Side-chain choices in a nanobody against an M23 peptidase domain

The target was a bacterial protein containing a peptidase M23 domain, represented by this sequence: MPYSTAEGGNKGIDISAARGTPIYAAGAGKVVYVGNQLRGYGNLIMIKHNEDYITAYAHNDTLLVNNGQSVKAGQKIATMGSTDADSVRLHFQIRYRATAIDPLRYLPPQGSKPKC

The binder was a nanobody, numbered here sequentially along its chain rather than by an antibody scheme, and it started as: EVQLVESGGGVVQPGGSLRLSCAASGFTSDFIFMYWYRQAAGIERELIASIIRSGDTSYADSVKGRFTISRDNSENTMYLQMNSLRAEDTGLYYCVKLEPDPDYPLGEYESWGQGTLVTVSS

The predicted pose of the binder on its target:
């Protein structure tokens, strides 16, 4: 699903792959949220990379990191699932100073990791 | 529906301090972020401080080291402690709460307060 700024619109991008596909941190940072208490997100990780940027990784099956944990860029942090979703997918957000922004403006063409 | 009420604004001399409060009523405990924006005359709103649900905080460079955002453990109340105030800190300060949208999965909406005026002048 593409990004949208409309009320109720998609605040990230959705990437489909097989259940259990490894999910990697887009950059080095500190895990600032791990849980399933935000409705619609399922098993969710948020990683703070600096004062300006947070990335979010939703719908995971398995979570491999804990709140407060430091992670390196490219570290496996979860496996792809369908928690609170109608199909297996990663819902990925980049937030600049709390505001969700279009991740595609930060991706080079053809599958590079989001910039942080 | 959540309503946000800011308080604590006023007139203060340069170098002074103020503590702003943001109380939520009509409350749910769900939120993704809470934050403070400020708006000076003729300038777009500026995000100055934020706090995520887990308690981690972030600040704009213009206020870092001078302002502290915090949240009451058991209350849906957020604070902004403002120290070493400068003339450029003058503006209308808004409390904002970002919540998951109850009607749209992965959607979200912002609730805004009315603002509290801070004037830094000698």
């Amino acid at each position: 699903m593409p990004y949208s700024t409309a009320e109720g619109g998609n605040k990230g991008i959705d990437i489909s792959a097989a259940r259990g596909t490894p999910i990697y941190a887009a950059g080095a940072g500190k895990v600032v949220y791990v849980g399933n208490q935000l409705r619609g997100y399922g098993n969710l990780i948020m990683i703070k990379h600096n004062e300006d940027y947070i990335t979010a990784y939703a719908h995971n099956d398995t979570l491999l990191v804990n709140n407060g944990q430091s992670v390196k860029a490219g570290q496996k942090i979860a496996t792809m699932g369908s928690t609170d979703a109608d199909s297996v997918r990663l819902h990925f957000q980049i937030r600049y100073r709390a505001t969700a922004i279009d991740p595609l403006r930060y991706l080079p063409p053809q599958g590079s990791k989001p910039k942080c | 529906e959540v309503q946000l009420v800011e308080s604590g604004g006023g007139v203060v001399q340069p170098g002074g301090s103020l503590r702003l409060s943001c109380a939520a009523s009509g409350f749910t405990s769900d939120f993704i972020f809470m934050y403070w924006y400020r708006q000076a005359a003729g300038i777009e709103r500026e995000l100055i401080a934020s706090i995520i649900r887990s308690g981690d905080t972030s600040y704009a460079d213009s206020v870092k080291g001078r302002f502290t955002i915090s949240r009451d453990n058991s209350e849906n109340t957020m604070y902004l402690q403002m120290n070493s105030l400068r003339a450029e800190d003058t503006g209308l300060y808004y409390c904002v709460k970002l919540e998951p949208d109850p009607d749209y999965p992965l959607g979200e909406y912002e609730s805004w307060g009315q603002g509290t005026l801070v004037t830094v002048s000698s």

The site on the target combined strands, bearing V32, Y33, M46, K48, I54, H91 and R95, with loops that included E7 to K11, Q37 to Y41, and E51. All structures and outcomes described here were computed, and none was tested by experiment. Each variant was made from the working design, the best nanobody up to that point, and compared with it.

The first variant combined I52L in CDR2 with E108D in CDR3. I52 lay against target V32 and M46, while E108 touched target K11 and formed a salt bridge with R95. Predicted affinity was higher, and both mutations were kept. The new residues had the same partners, suggesting a better fit, although neither could be credited alone.

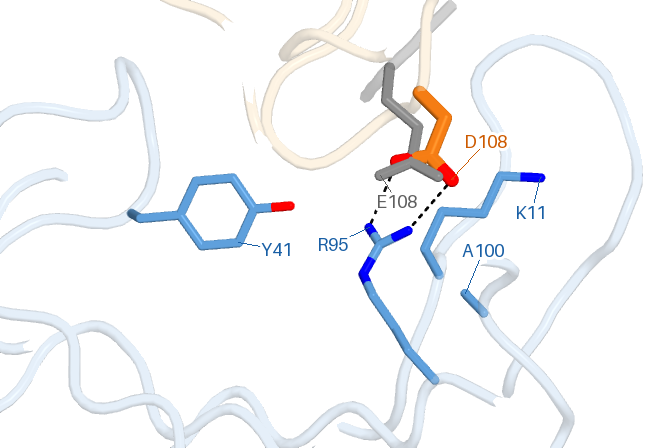
E108D beside target K11, Y41, R95 and A100, with the old side chain gray, the new one orange and target residues blue. Throughout, dashed lines are the polar contacts of just the one model drawn; only those that persist from model to model count as bonds in the text.

L52T put threonine in place of the leucine touching target V32 and M46. The variant ranked far lower and could not be placed reliably on the target. A small polar side chain probably covered this hydrophobic patch poorly.

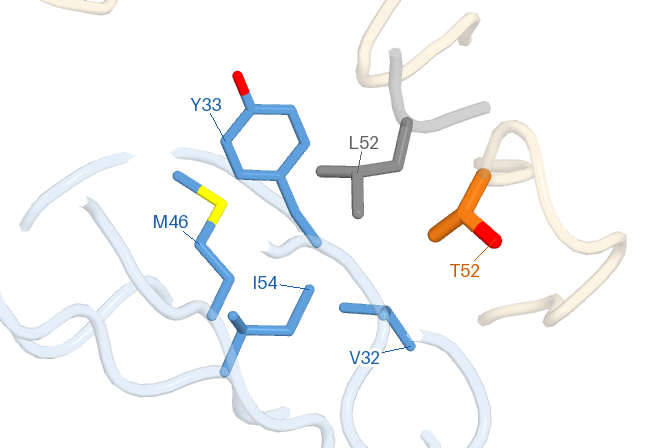
L52T with target V32, Y33, M46 and I54.

Y59I changed a CDR2 tyrosine whose backbone hydrogen-bonded to target E51. The calculation strongly disfavored it and gave no dependable complex. A backbone contact alone does not explain this sensitivity to the side chain.

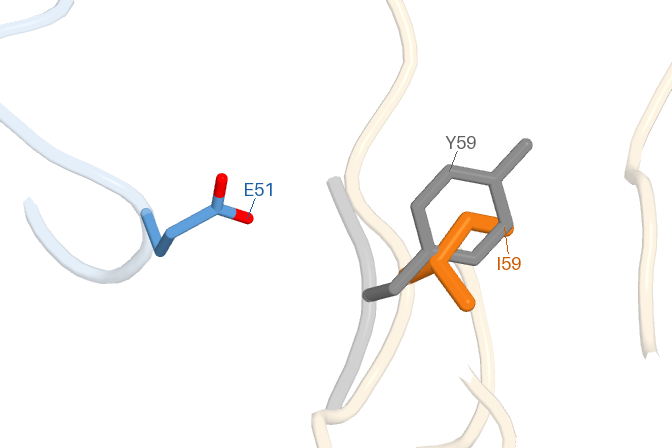
Y59I near target E51.

R53S and S54N altered neighbors that hydrogen-bonded to target Q37 and the backbone of target V32, respectively. The pair was expected to hurt. N54 retained its bond, but S53 only grazed target Y33, and binder F33 lost contact with target R95. Shortening residue 53 may have been the cost, though it was not tested alone.

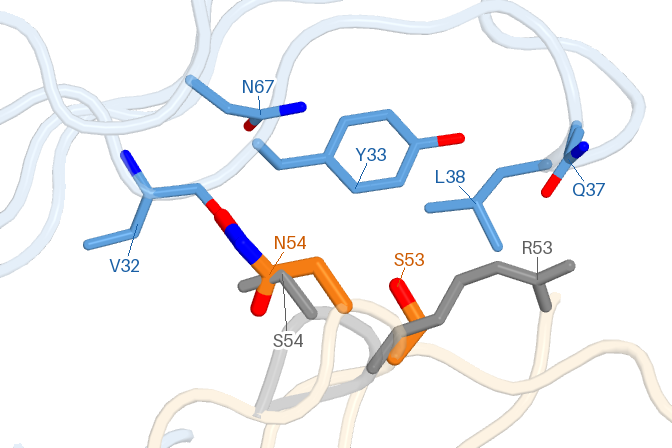
R53S and S54N with target V32, Y33, Q37 and L38.

L106G removed a CDR3 side chain resting on target Y41, H59 and H91, while D108E lengthened the acid paired with target R95. Predicted affinity was lower. E108 preserved the salt bridge and G106 made a backbone hydrogen bond with target K11, which plausibly failed to repay the lost packing against the rings.

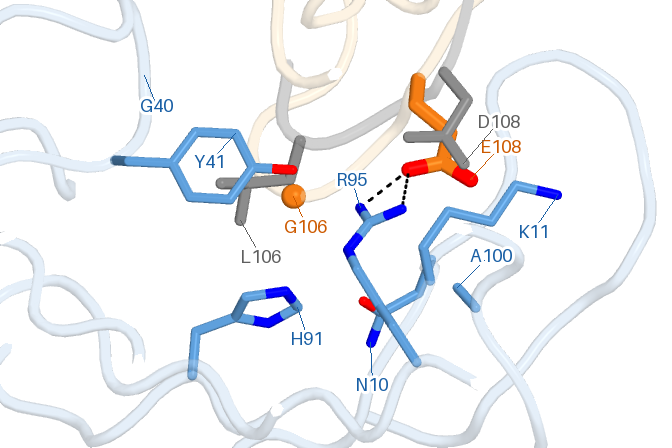
L106G and D108E with target K11, Y41, H91 and R95.

S54T and S58K replaced two serines, the first hydrogen-bonded to the backbone of target V32 and the second to target K48 and the E51 backbone. This variant ranked far lower, and its binding orientation was uncertain. Repulsion between the new lysine and target K48 was one possible cause.

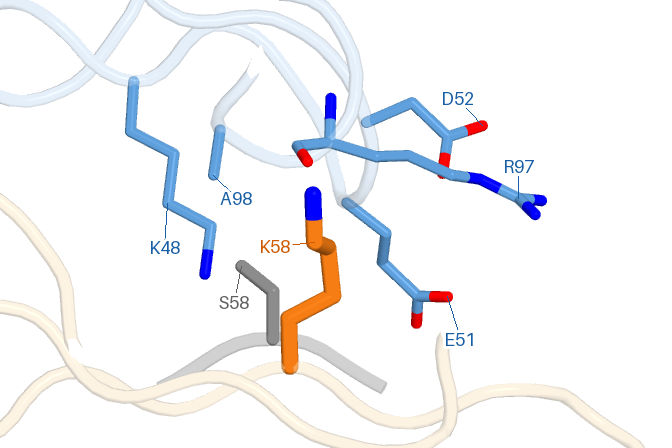
S58K with target K48, E51, D52 and R97.

S54G removed the hydroxyl that bonded to the backbone of target V32. It was predicted to be helpful and joined the working design. Glycine made no stable contact itself, but binder R53 gained packing against target Y33 and L38, and binder D101 against target G8, while binder L106 left target H59. Glycine's backbone freedom may have let CDR2 settle more closely.

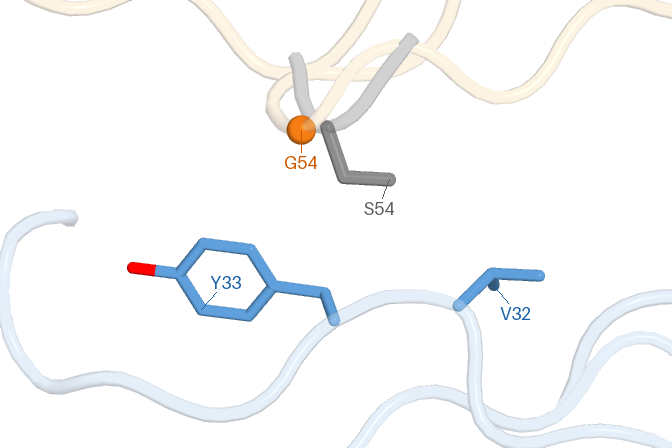
S54G beside target V32 and Y33.

P100G and L106G replaced two CDR3 residues touching target Y41, with the leucine also reaching target H91 and K11. Predicted affinity was much lower. The G106 backbone hydrogen-bonded to target K11, G40, Y41 and H91, but G100 made little contact and CDR2 lost some packing. Two glycines probably sacrificed both nonpolar surface and loop rigidity.

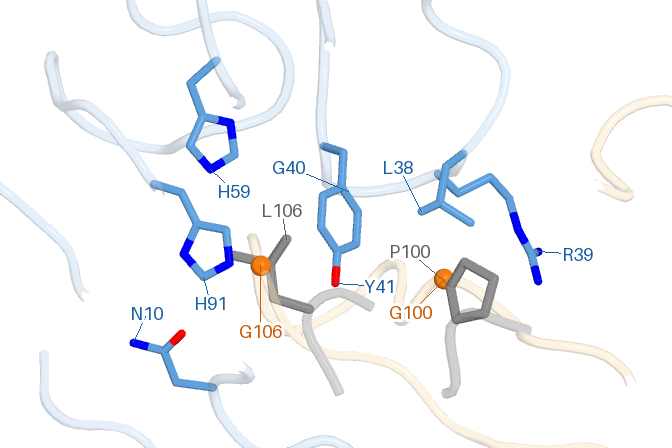
P100G and L106G with target L38, R39, Y41 and H91.

G107Y added a ring where glycine had only skimmed target E7, G8, G9 and K11. It was predicted to be harmless but no improvement, and was not kept. Tyrosine lay against target G9, a gain perhaps offset by other CDR3 contacts lost at target G8 and K11.

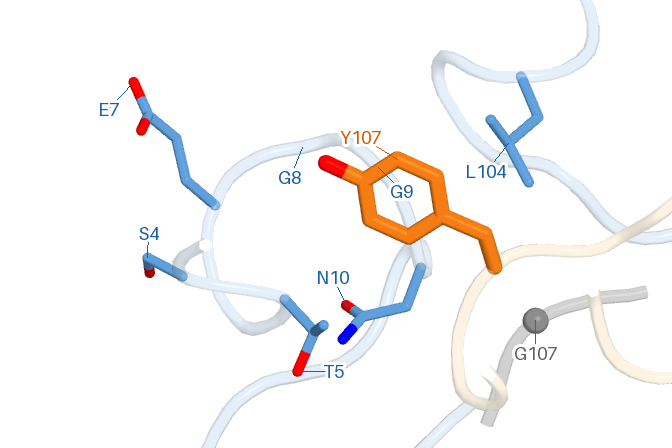
G107Y with target E7, G8, G9 and N10.

D30G changed a CDR1 residue at the fringe of target Q37 to R39, and L52F enlarged the leucine on target V32 and M46. The pair was strongly disfavored, with no trustworthy model of the complex. Phenylalanine may have been too bulky, although the glycine could also have contributed.

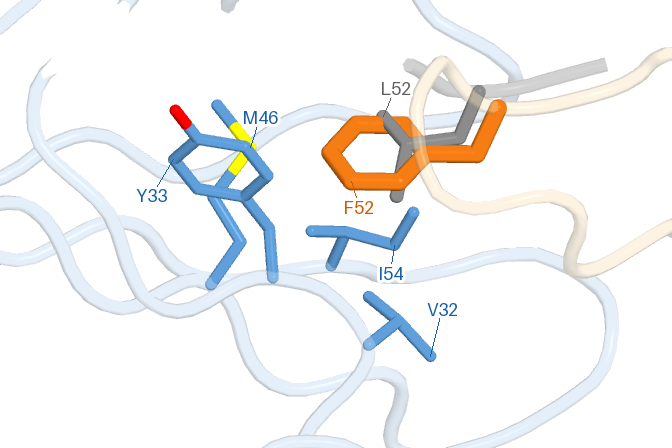
L52F with target V32, Y33, M46 and I54.

L98Y and D108F came together in CDR3. L98 scarcely reached target R95 and A98, whereas D108 paired with target R95, touched K11 and shared a backbone hydrogen bond with E7. The variant ranked far lower and had no reliable placement. Loss of the salt bridge was a likely reason, possibly compounded by crowding from two new rings.

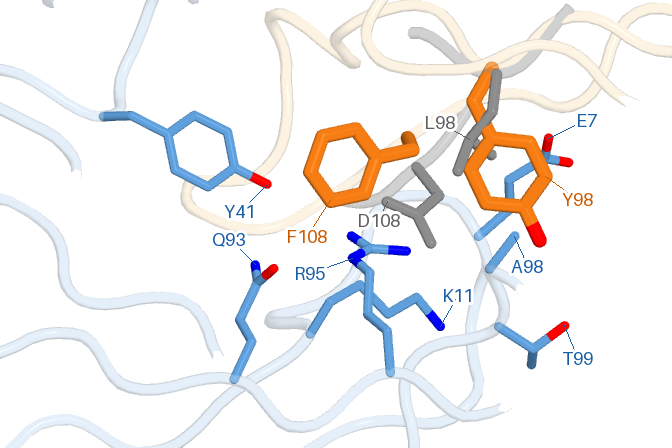
L98Y and D108F laid onto the earlier design's pose, with target E7, K11, R95 and A98.

L106S substituted a small polar residue for the leucine against target Y41 and H91. It was expected to hurt. Serine still touched both rings, and its backbone hydrogen-bonded to target G40, Y41 and Q93 instead of K11, while contacts elsewhere with target G8, Q37 and R39 disappeared. Like the glycine variants at 106, this suggested that nonpolar bulk mattered more here than added hydrogen bonds.

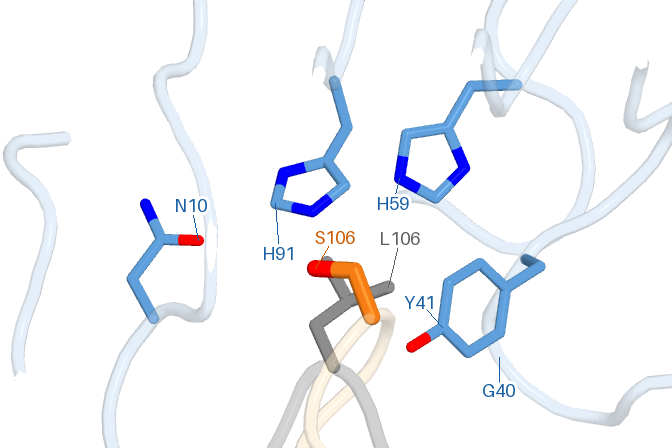
L106S with target G40, Y41, H59 and H91.

R53I replaced an arginine that lay on target Y33 and L38 and hydrogen-bonded to Q37, and P102R replaced a proline whose backbone bonded to target R39. The calculation favored the pair, and both were carried forward. I53 retained the packing without the hydrogen bond, R102 retained the backbone bond, and binder I32 gained contact with target R95. Isoleucine plausibly suited its nonpolar neighbors, but the two effects were not separated.

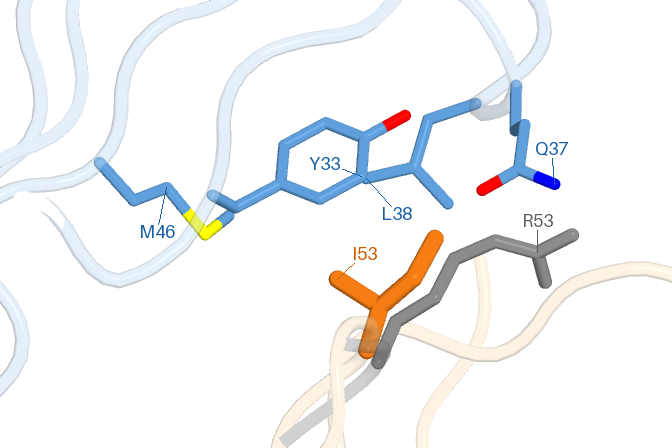
R53I with target Y33, Q37, L38 and M46.

T57R changed a CDR2 residue that held target K48 through its backbone. Predicted affinity was about the same, so threonine stayed. The hydrogen bond survived, presumably because it did not depend on the side chain.

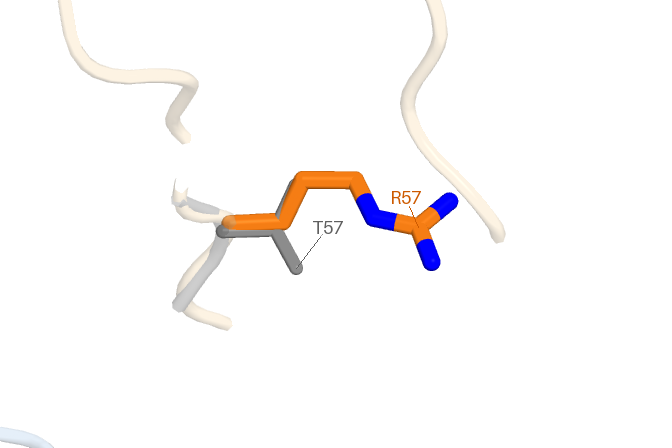
T57R, with no target residue close enough to be drawn.

Y104S shortened a residue lying along target G9 and N10, and D108W replaced the acid contacting target E7, K11 and R95. Together they were expected to hurt greatly, and no convincing complex emerged. This again pointed to a need for negative charge at 108, though losing the tyrosine may also have mattered.

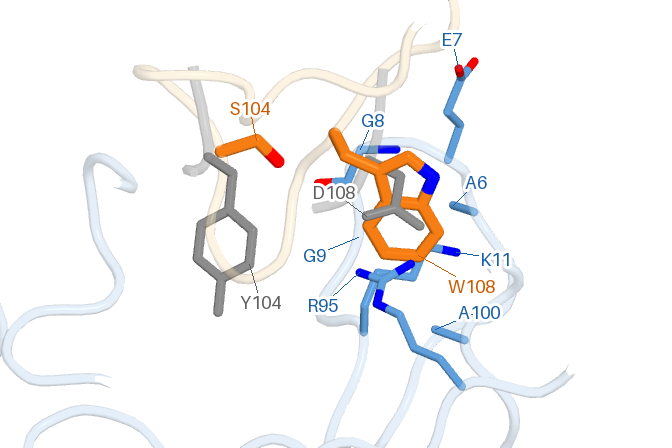
Y104S and D108W laid onto the earlier design's pose, with target E7, G9, K11 and R95.

D30A trimmed an aspartate that by then rested against target Q37. The ranking was essentially unchanged, and the mutation was not adopted. Alanine only brushed target Q37 and L38, suggesting that the acid contributed little.

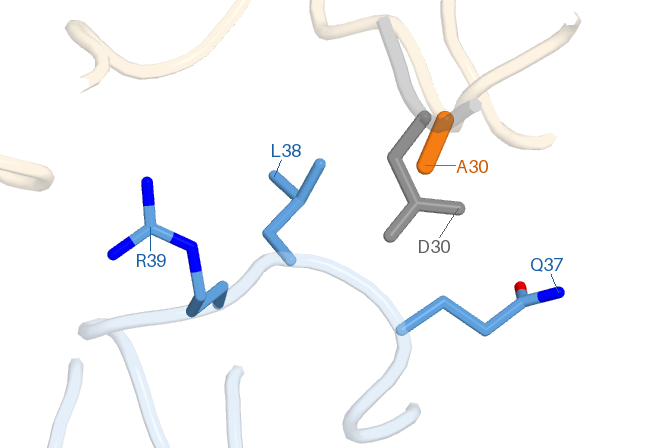
D30A beside target Q37, L38 and R39.

I53F enlarged the residue on target Y33 and L38, while Y109I replaced a tyrosine in marginal contact with target E7. The variant ranked far lower. F53 kept target Y33 but lost L38, and I109 found no consistent partner. The ring may have fitted poorly, or Y109 may have supported the shape of CDR3.

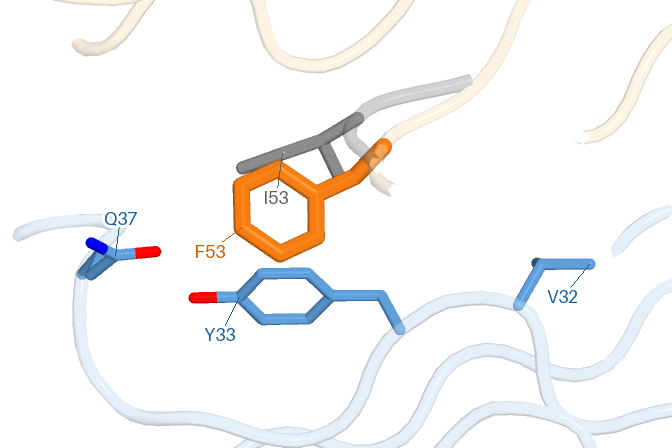
I53F with target V32, Y33 and Q37, the old binder laid onto the new pose.

P105R replaced a proline nestled against target R39 and G40. Predicted affinity was far lower. Arginine merely grazed target G8, and binder D101 and R102 lost their backbone bonds to target R39. Proline probably held the loop in shape, and a positive charge near that target arginine may have added repulsion.

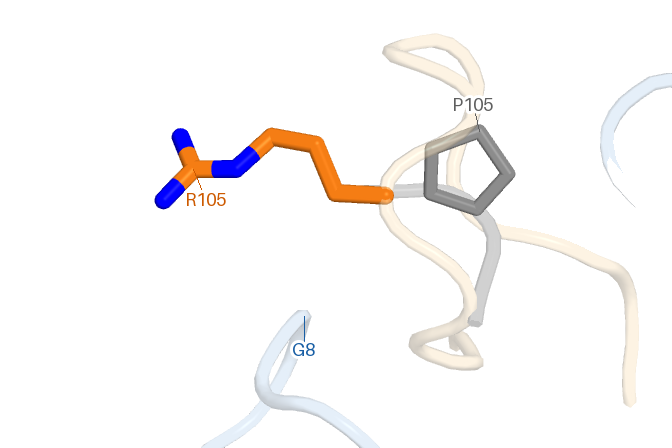
P105R with target G8, the old binder laid onto the new pose.

The best design overall carried I52L, R53I, S54G, P102R and E108D. It ranked far higher than the start, and its interface was predicted with moderate confidence. Its sequence was: EVQLVESGGGVVQPGGSLRLSCAASGFTSDFIFMYWYRQAAGIERELIASILIGGDTSYADSVKGRFTISRDNSENTMYLQMNSLRAEDTGLYYCVKLEPDRDYPLGDYESWGQGTLVTVSS

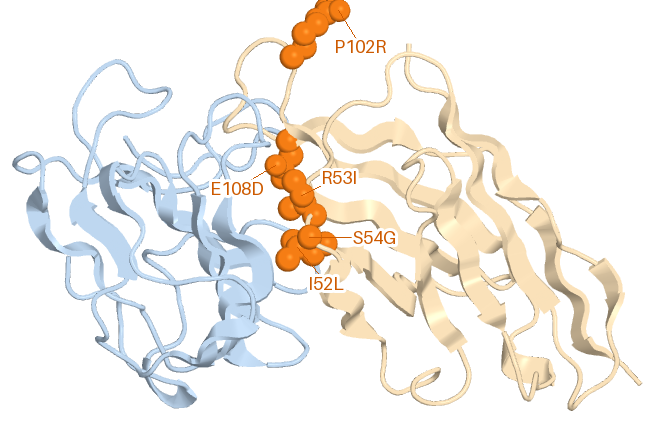
The final complex, with the target pale blue, the binder pale orange and side chains that differ from the start as orange spheres.

Against this target, the predictions favored an interface carried mainly by CDR2 and CDR3. In CDR2 they preferred medium-sized aliphatic side chains, leucine at 52 on target V32, M46 and I54 and isoleucine at 53 on target Y33 and L38, followed by glycine at 54. In CDR3 they preferred proline at 105 against target R39 and G40, leucine at 106 against target Y41 and H91, and an acid at 108 paired with target R95. The evidence for 53 and 108 came only from paired mutations.

Binder positions 30, 57 and 107 each tolerated a substitution without benefit. The predictions argued against small polar residues at 52 or 106, isoleucine in place of Y59, and arginine in place of P105. With less certainty, because other mutations accompanied them, they also disfavored lysine at 58, glycines at 100 and 106, and aromatic rings at 52, 53 or 108.